# Mutational analysis of a minibinder against a bacterial CheW-like domain-containing protein

The target is a bacterial CheW-like domain-containing protein.

Target sequence: MAEPNQYLRLQLQGVQYLLPSTSGFTIEQREGLLANSDPASPIVAWRAVRNARWPAYCLDTGLKPARRDDWSRAVFIEATPHAIGLAVDDVHMLPRADTQVGPFTPLGPAPTRHGHLFAGVWVTGRRVTLVFDPKALIGYLQGLGE

Starting binder sequence: SEEEEVKEELNRLVKKMKKKMDKEQRAKLDEMVSGKSSLEEVFNYLFSYSDLMPPKEFQRLLELVVIVNEFRERR

In silico complex, binder last:
Amino acid sequence: MAEPNQYLRLQLQGVQYLLPSTSGFTIEQREGLLANSDPASPIVAWRAVRNARWPAYCLDTGLKPARRDDWSRAVFIEATPHAIGLAVDDVHMLPRADTQVGPFTPLGPAPTRHGHLFAGVWVTGRRVTLVFDPKALIGYLQGLGE
Amino acid sequence: SEEEEVKEELNRLVKKMKKKMDKEQRAKLDEMVSGKSSLEEVFNYLFSYSDLMPPKEFQRLLELVVIVNEFRERR
Repeated sequence: MAEPNQYLRLQLQGVQYLLPSTSGFTIEQREGLLANSDPASPIVAWRAVRNARWPAYCLDTGLKPARRDDWSRAVFIEATPHAIGLAVDDVHMLPRADTQVGPFTPLGPAPTRHGHLFAGVWVTGRRVTLVFDPKALIGYLQGLGE
Repeated sequence: SEEEEVKEELNRLVKKMKKKMDKEQRAKLDEMVSGKSSLEEVFNYLFSYSDLMPPKEFQRLLELVVIVNEFRERR
């Protein structure tokens, strides 16, 4: 399988993940987003787009929706019907050189309706960074509701 | 030693994962972490069960597998 050319490295409560750039994305600063103060909503903020707004969700260390206040940026991932945001503690585009992601071929049933959330690993020395499957992540976030 | 400490931590996380597995799954896991399987094979098997523990612990489990593999390769 051809690897994507670039990865975002994002951080959620001290845990780093990679997100491939193949689906398209934009990164927004928290200060440029519309905060959602509704404590019952899984949406932490919106990106205003013309006459609409696109939701951003925040996750805890277990990748469950959480209304944390320590995130600084949101990655809006291209999706249908609209982009969907993941609020993160930090995000950077990785240098393209030598980002060697090893794909995985799961041997058991998928844990979600959208498949396995991770599609591979990036191993650097003794560090392992999990790589999101963008389609599975999008589907998971879309299922969190309002 | 570092190697003994790493193996002890690996065994602790493996035991935690086994609590949520059936007999055949536990036996396969033991085979995978025994050092006879390639790193890729071990990772592929473990990813099938990534939802059985928090992502941070799962990531650590994978790191411990890498470290144990390094010790084996040094020999």

All structures and binding effects described here are computational predictions rather than measurements.

## 1. Glu70 to Gln

Mutating binder Glu70 to Gln leaves predicted binding essentially as it was. This helix 4 residue trades a salt bridge with target Arg126 for hydrogen bonds to that arginine and the backbone of Gly125, which may compensate for the lost charge. The starting design remains the running best.

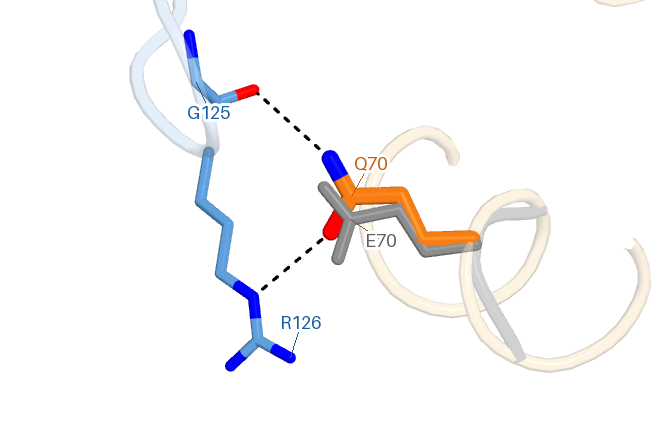
Glu70 (gray, overlaid on the new pose) to Gln (orange), with target Gly125 and Arg126 (blue). Dashes in these pictures mark polar contacts in a single prediction; the discussion ignores those that don't recur across predictions.

## 2. Glu63 to Ile

The Glu63 to Ile variant is predicted to bind far worse. On helix 4, Glu63 lies against target Arg127 and Val128 and hydrogen-bonds to the Val128 backbone. Isoleucine cannot form that bond, a plausible cause, although the variant cannot be placed reliably on the target.

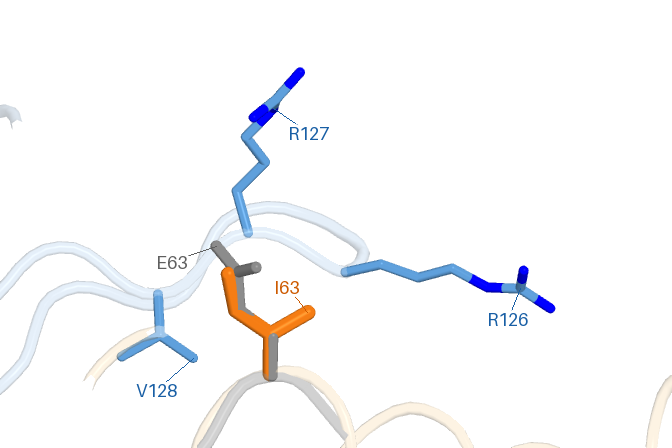
Glu63 to Ile, overlaid on the earlier pose, with target Arg126, Arg127 and Val128.

## 3. Leu10 to Gln, Leu46 to Ile and Phe47 to Leu

Against the running best, combining Leu10 to Gln, Leu46 to Ile and Phe47 to Leu wins on predicted binding. Positions 10 (helix 1) and 46 (helix 3) make no persistent target contact before or after. Phe47, on helix 3, touches target Phe104, Gly120, Val121 and Leu130, whereas leucine keeps only Gly120. Meanwhile, binder Phe43 gains contact with target Val123, and binder Ser50 with target Phe118.

A smaller residue at 47 may let the helix settle differently, but no single mutation can be credited. All three are carried forward.

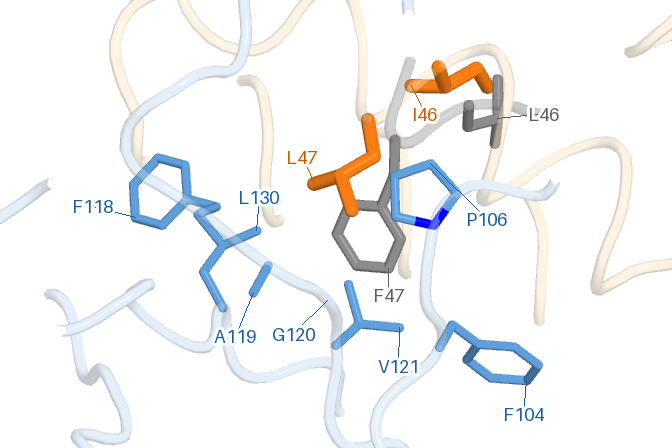
Phe47 to Leu and Leu46 to Ile, with target Phe104, Phe118, Gly120, Val121 and Leu130.

## 4. Glu41 to Gln, Asn44 to His and Ile67 to Leu

With Glu41 to Gln, Asn44 to His and Ile67 to Leu, predicted binding weakens sharply. On helix 3, position 41 loses a marginal contact with target Leu107, and position 44 moves from target Pro106 and Leu107 to Leu107, Gly108 and Pro109. On helix 4, position 67 still rests on target Arg126. These modest changes neither explain the large loss nor single out a mutation.

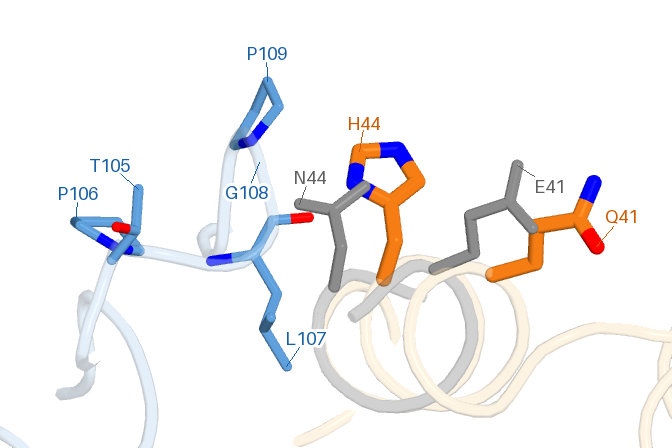
Asn44 to His and Glu41 to Gln, with the target loop from Thr105 to Pro109.

## 5. Ser48 to Asn

The computed effect of Ser48 to Asn is to boost binding. In the running best, this helix 3 serine touches target Pro111. Asparagine instead lies against target Phe104 and Leu107 and hydrogen-bonds to the Leu107 backbone. Its longer, amide-bearing side chain appears well matched to this loop, and the mutation is kept.

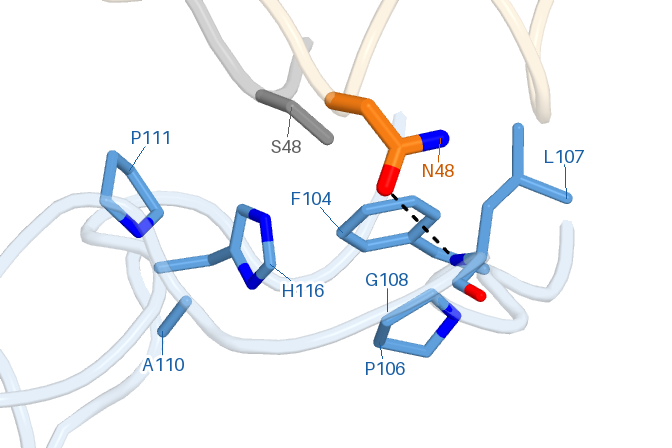
Ser48 to Asn, with target Phe104, Leu107 and Pro111.

## 6. Phe43 to His

The Phe43 to His variant is expected to bind the target better. Phenylalanine on helix 3 contacts target strand residues Val121 and Val123, while the smaller, more polar histidine only grazes these and Val128. The contacts do not account for the gain. His43 joins the running best.

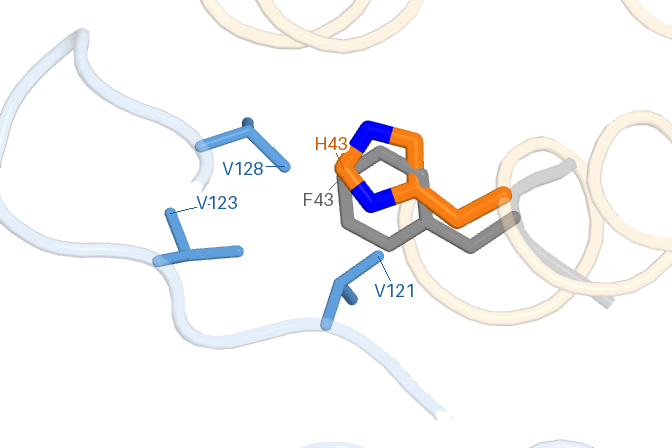
Phe43 to His, with target Val121, Val123 and Val128.

## 7. Leu62 to Phe

Against the running best, Leu62 to Phe loses heavily on predicted binding. Leu62, on helix 4, sits against target Val128 and Leu130. Phenylalanine keeps both and adds Val121, while binder Gln59 gains contact with target Leu130. Despite the added contacts, the rigid ring may fit this hydrophobic surface less well than leucine.

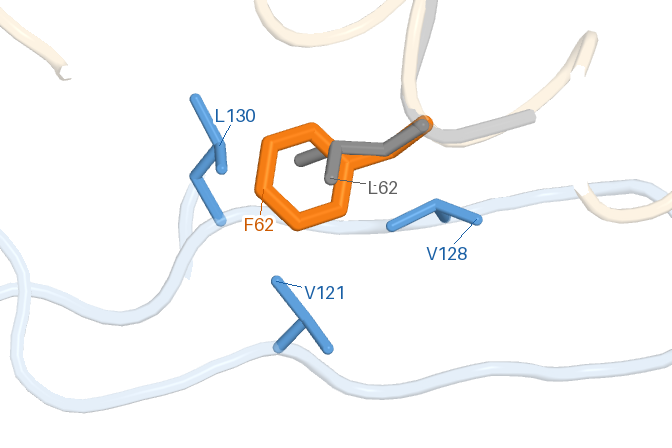
Leu62 to Phe, with target Val121, Val128 and Leu130.

## 8. Ser50 to Ile

With Ser50 to Ile, modelled binding weakens. Serine on helix 3 touches target Phe118, and isoleucine reaches Leu130 as well. Although both partners are hydrophobic, a bulkier, β-branched side chain may be hard to accommodate at this point in the helix.

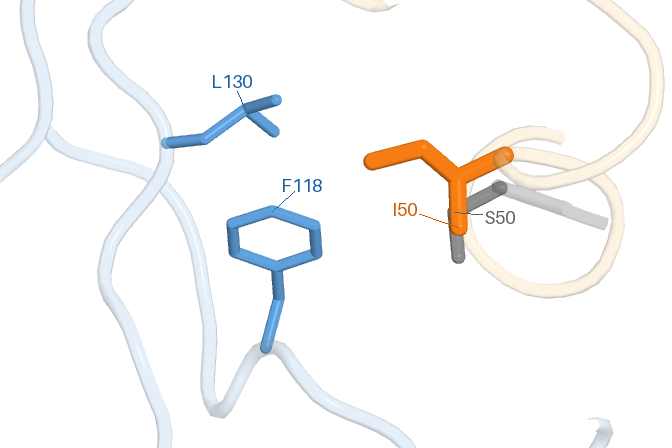
Ser50 to Ile, with target Phe118 and Leu130.

## 9. Leu47 to Met

Leu47 to Met basically leaves predicted binding unchanged. Methionine retains leucine's contacts with target Phe104, Gly120 and Val121 and extends to Phe118 and Leu130. This patch seems to accept either aliphatic side chain without rewarding the extra reach. Leu47 stays.

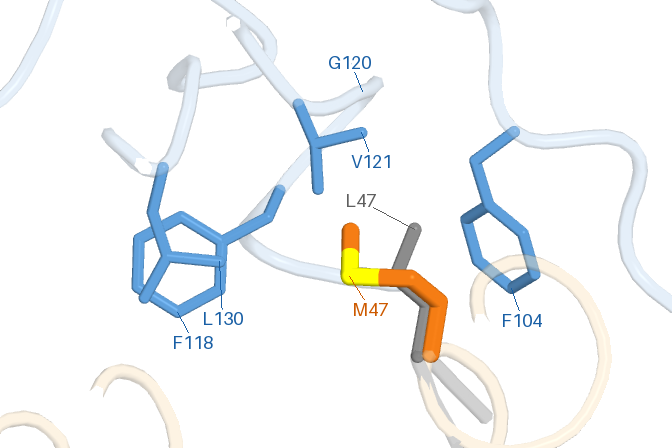
Leu47 to Met, with target Phe104, Phe118, Gly120, Val121 and Leu130.

## 10. Gln59 to Trp

The Gln59 to Trp variant binds far worse, according to the prediction. Gln59, on helix 4, rests on target Val128 and hydrogen-bonds to its backbone. No dependable bound arrangement emerges with tryptophan, whose indole may be too large to fit against the target's strands.

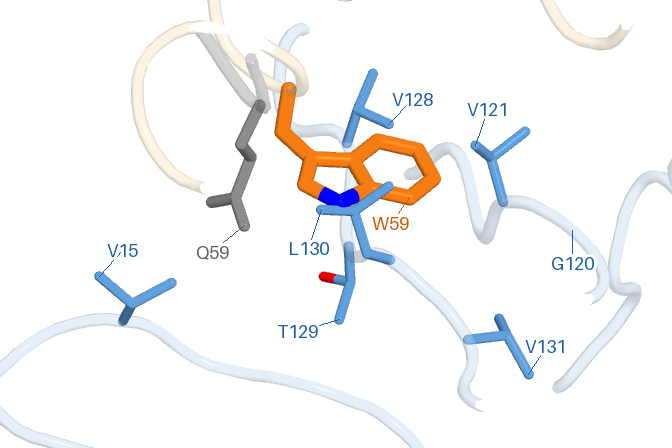
Gln59 to Trp, overlaid on the earlier pose, with target Val15, Val128, Thr129 and Leu130.

## 11. Gln59 to Val

Against the running best, Gln59 to Val likely ties on predicted binding. Valine gives up both interactions with target Val128 and touches Leu130 instead, while binder His43 gains contact with target Val121. The hydrogen bond thus appears replaceable, which supports bulk as the problem with tryptophan. Gln59 is retained.

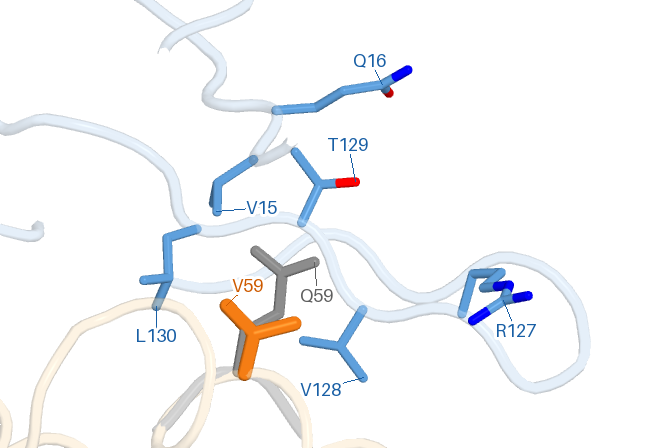
Gln59 to Val, with target Val128 and Leu130.

## 12. Asp51 to His

With Asp51 to His, computed binding holds steady. Both side chains lie against target Pro111 from helix 3, and binder His43 again picks up target Val121. A negative charge seems unnecessary beside the uncharged proline. The running best keeps Asp51.

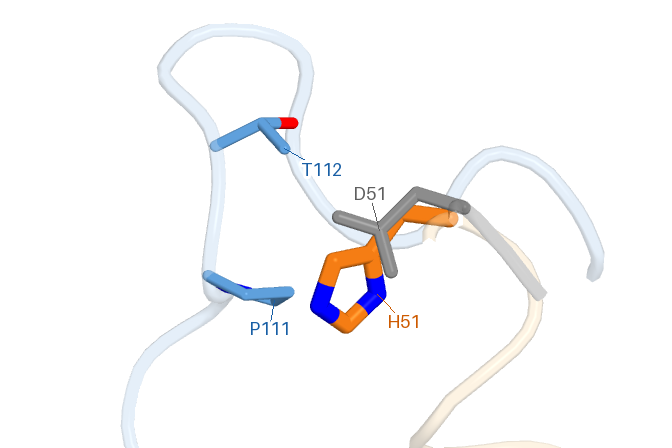
Asp51 to His, with target Pro111 and Thr112.

## 13. Asn48 to Val

The predicted effect of Asn48 to Val is to reduce binding greatly. Valine cannot hydrogen-bond to the target Leu107 backbone as asparagine does, and it makes no lasting target contact. The binder shifts: its Asn44 loses a hydrogen bond to the target Thr105 backbone, and its Tyr45 and Leu47 leave target Leu107 and Phe104, respectively. New contacts from binder His43 and Gln59 do not compensate, suggesting that Asn48 anchors helix 3 to the loop.

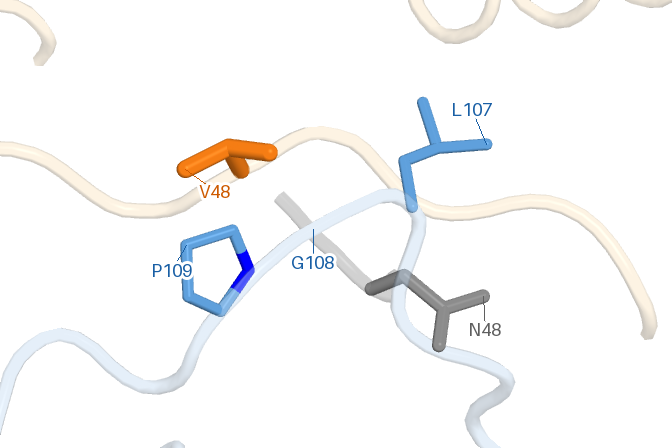
Asn48 to Val, with the earlier binder overlaid on the new pose, beside target Leu107, Gly108 and Pro109.

## 14. Asn48 to Glu

The Asn48 to Glu variant is predicted to bind much worse. Glutamate keeps none of asparagine's hold on target Phe104 and Leu107, and the binder moves. Its Asn44 loses the bond to target Thr105 and its Leu47 leaves target Gly120 and Val121, although its Leu39 reaches target Val123. Polarity alone appears insufficient at 48; asparagine's length and neutral amide probably matter.

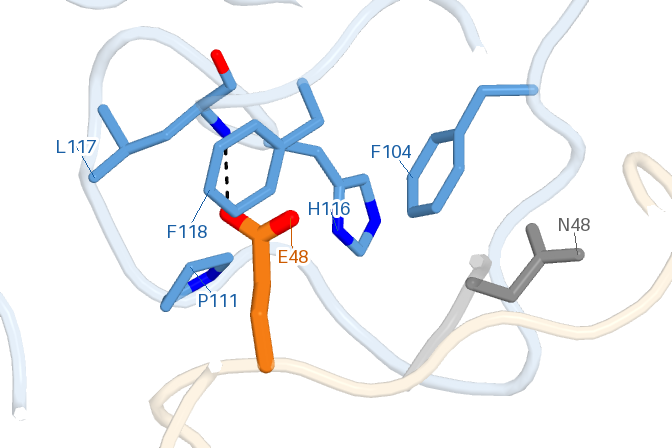
Asn48 to Glu, with the earlier binder overlaid on the new pose, beside target Phe104, Pro111, His116 and Phe118.

## 15. Glu63 to Ile

Against the current running best, Glu63 to Ile loses on predicted binding by a wide margin. As in variant 2, replacing the glutamate that engages target Arg127 and Val128 leaves the binder without a well-defined placement. The intervening mutations apparently do not relieve its dependence on this residue.

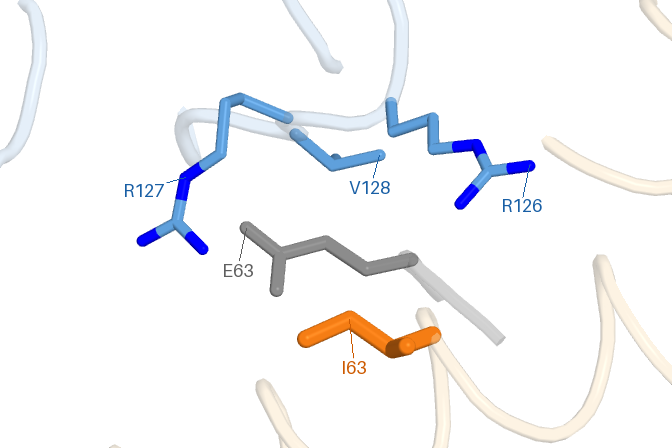
Glu63 to Ile, overlaid on the earlier pose, with target Arg126, Arg127 and Val128.

## 16. Lys56 to Gly

With Lys56 to Gly, predicted binding stays about level. Lysine on helix 4 leans on target Val15, which glycine hardly reaches, and binder His43 gains contact with target Val121. The lysine contact seems to contribute little, but the running best is unchanged.

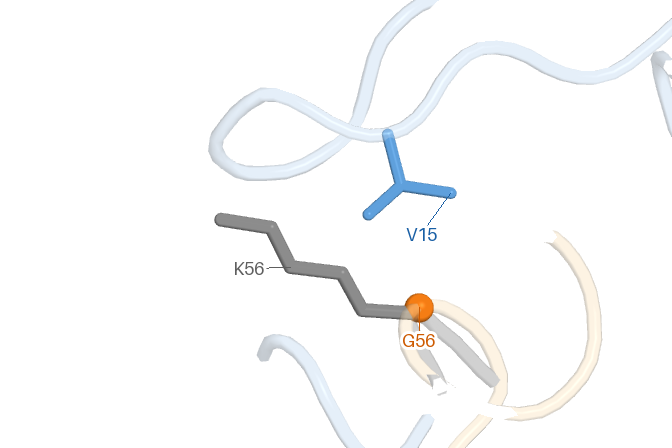
Lys56 to Gly, with target Val15.

## 17. Asn44 to His, Leu62 to Asp and Glu70 to Tyr

Together, Asn44 to His, Leu62 to Asp and Glu70 to Tyr sharply reduce predicted binding. In the running best, Asn44 engages target Phe104 and Thr105, Leu62 covers target Val128 and Leu130, and Glu70 pairs with target Arg126. The variant yields no trustworthy complex. Placing aspartate against hydrophobic residues is plausibly costly, but His44 also occurs in unfavorable variant 4, and the effects cannot be separated.

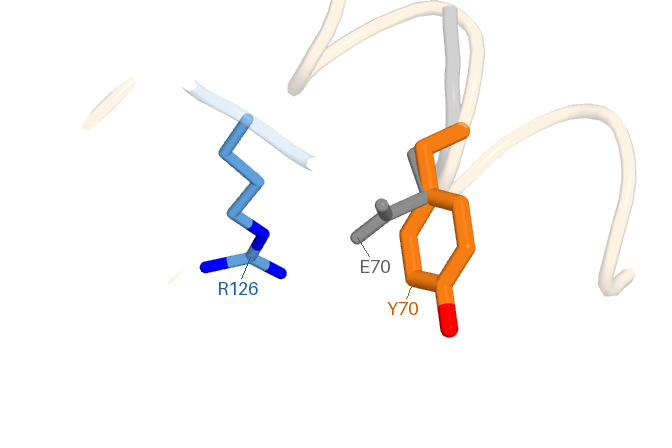
Glu70 to Tyr, overlaid on the earlier pose, with target Arg126.

## 18. His43 to Phe, Asn44 to Gln and Leu47 to Met

The variant with His43 to Phe, Asn44 to Gln and Leu47 to Met is expected to bind about as well as the running best. Phe43 regains target Val121 and Val123, and Met47 adds target Leu130. Gln44 keeps the contact with target Phe104 and the bond to the Thr105 backbone, adding another to the Pro103 backbone.

Elsewhere, binder Tyr49 meets target Pro111, binder Asp51 hydrogen-bonds to target Thr112, and binder Tyr45 leaves target Leu107. Gains may offset the reversal of variant 6, though this is untested. None of these mutations is kept.

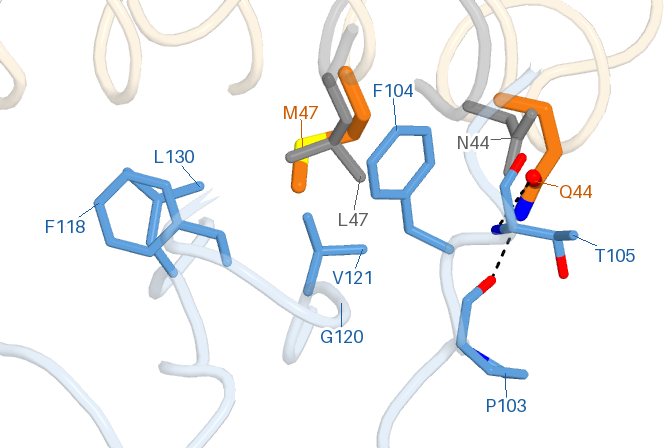
Leu47 to Met and Asn44 to Gln, with target Pro103, Phe104, Thr105, Val121 and Leu130.

## 19. Ser50 to Val

Against the running best, Ser50 to Val loses on computed binding. Position 50 still touches target Phe118, while binder Gln59 exchanges its interactions with target Val128 for contact with Leu130. A similar exchange is tolerated in variant 11, so the bulk and β-branching that valine shares with isoleucine seem a likelier cause. Ser50 stays.

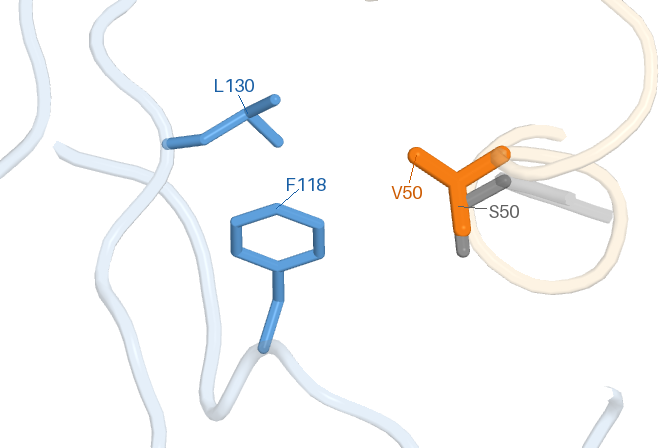
Ser50 to Val, with target Phe118 and Leu130.

## Final design and target preferences

The overall best is variant 6, which carries Leu10 to Gln, Phe43 to His, Leu46 to Ile, Phe47 to Leu and Ser48 to Asn. It is predicted to bind far better than the starting design, with a confidently modelled interface.

Final binder sequence: SEEEEVKEEQNRLVKKMKKKMDKEQRAKLDEMVSGKSSLEEVHNYILNYSDLMPPKEFQRLLELVVIVNEFRERR

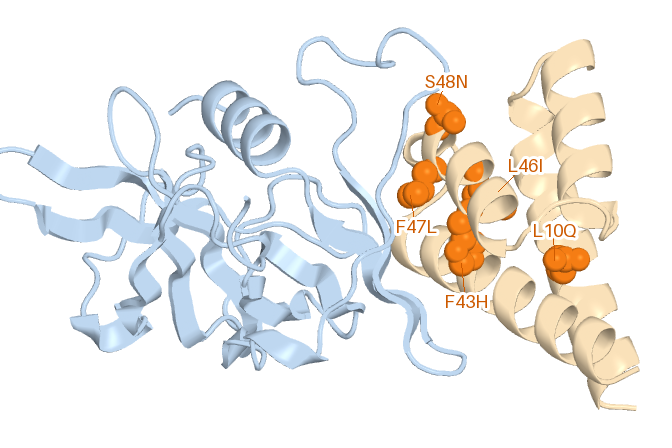
The final complex, with the target in pale blue, the binder in pale orange and side chains that differ from the start as orange spheres.

The predictions favor a binder whose helices 3 and 4 combine hydrogen bonds to the target backbone with moderately sized hydrophobic side chains. The clearest anchors are Asn48, bonded to target Leu107, and Glu63, bonded to target Val128. Leucine or methionine at 47 suits the patch around target Phe104 and Val121, and leucine at 62 suits target Val128 and Leu130. Histidine is preferred to phenylalanine at 43, and serine to β-branched residues at 50. An amide at 44 preserves the bond to target Thr105, although this position is varied only in combinations.

Binder positions 51, 56, 59 and 70 tolerate histidine, glycine, valine and glutamine, respectively. The predictions disfavor tryptophan at 59, phenylalanine at 62, isoleucine at 63, and valine or glutamate at 48. On this surface, fit appears to matter more than additional contacts.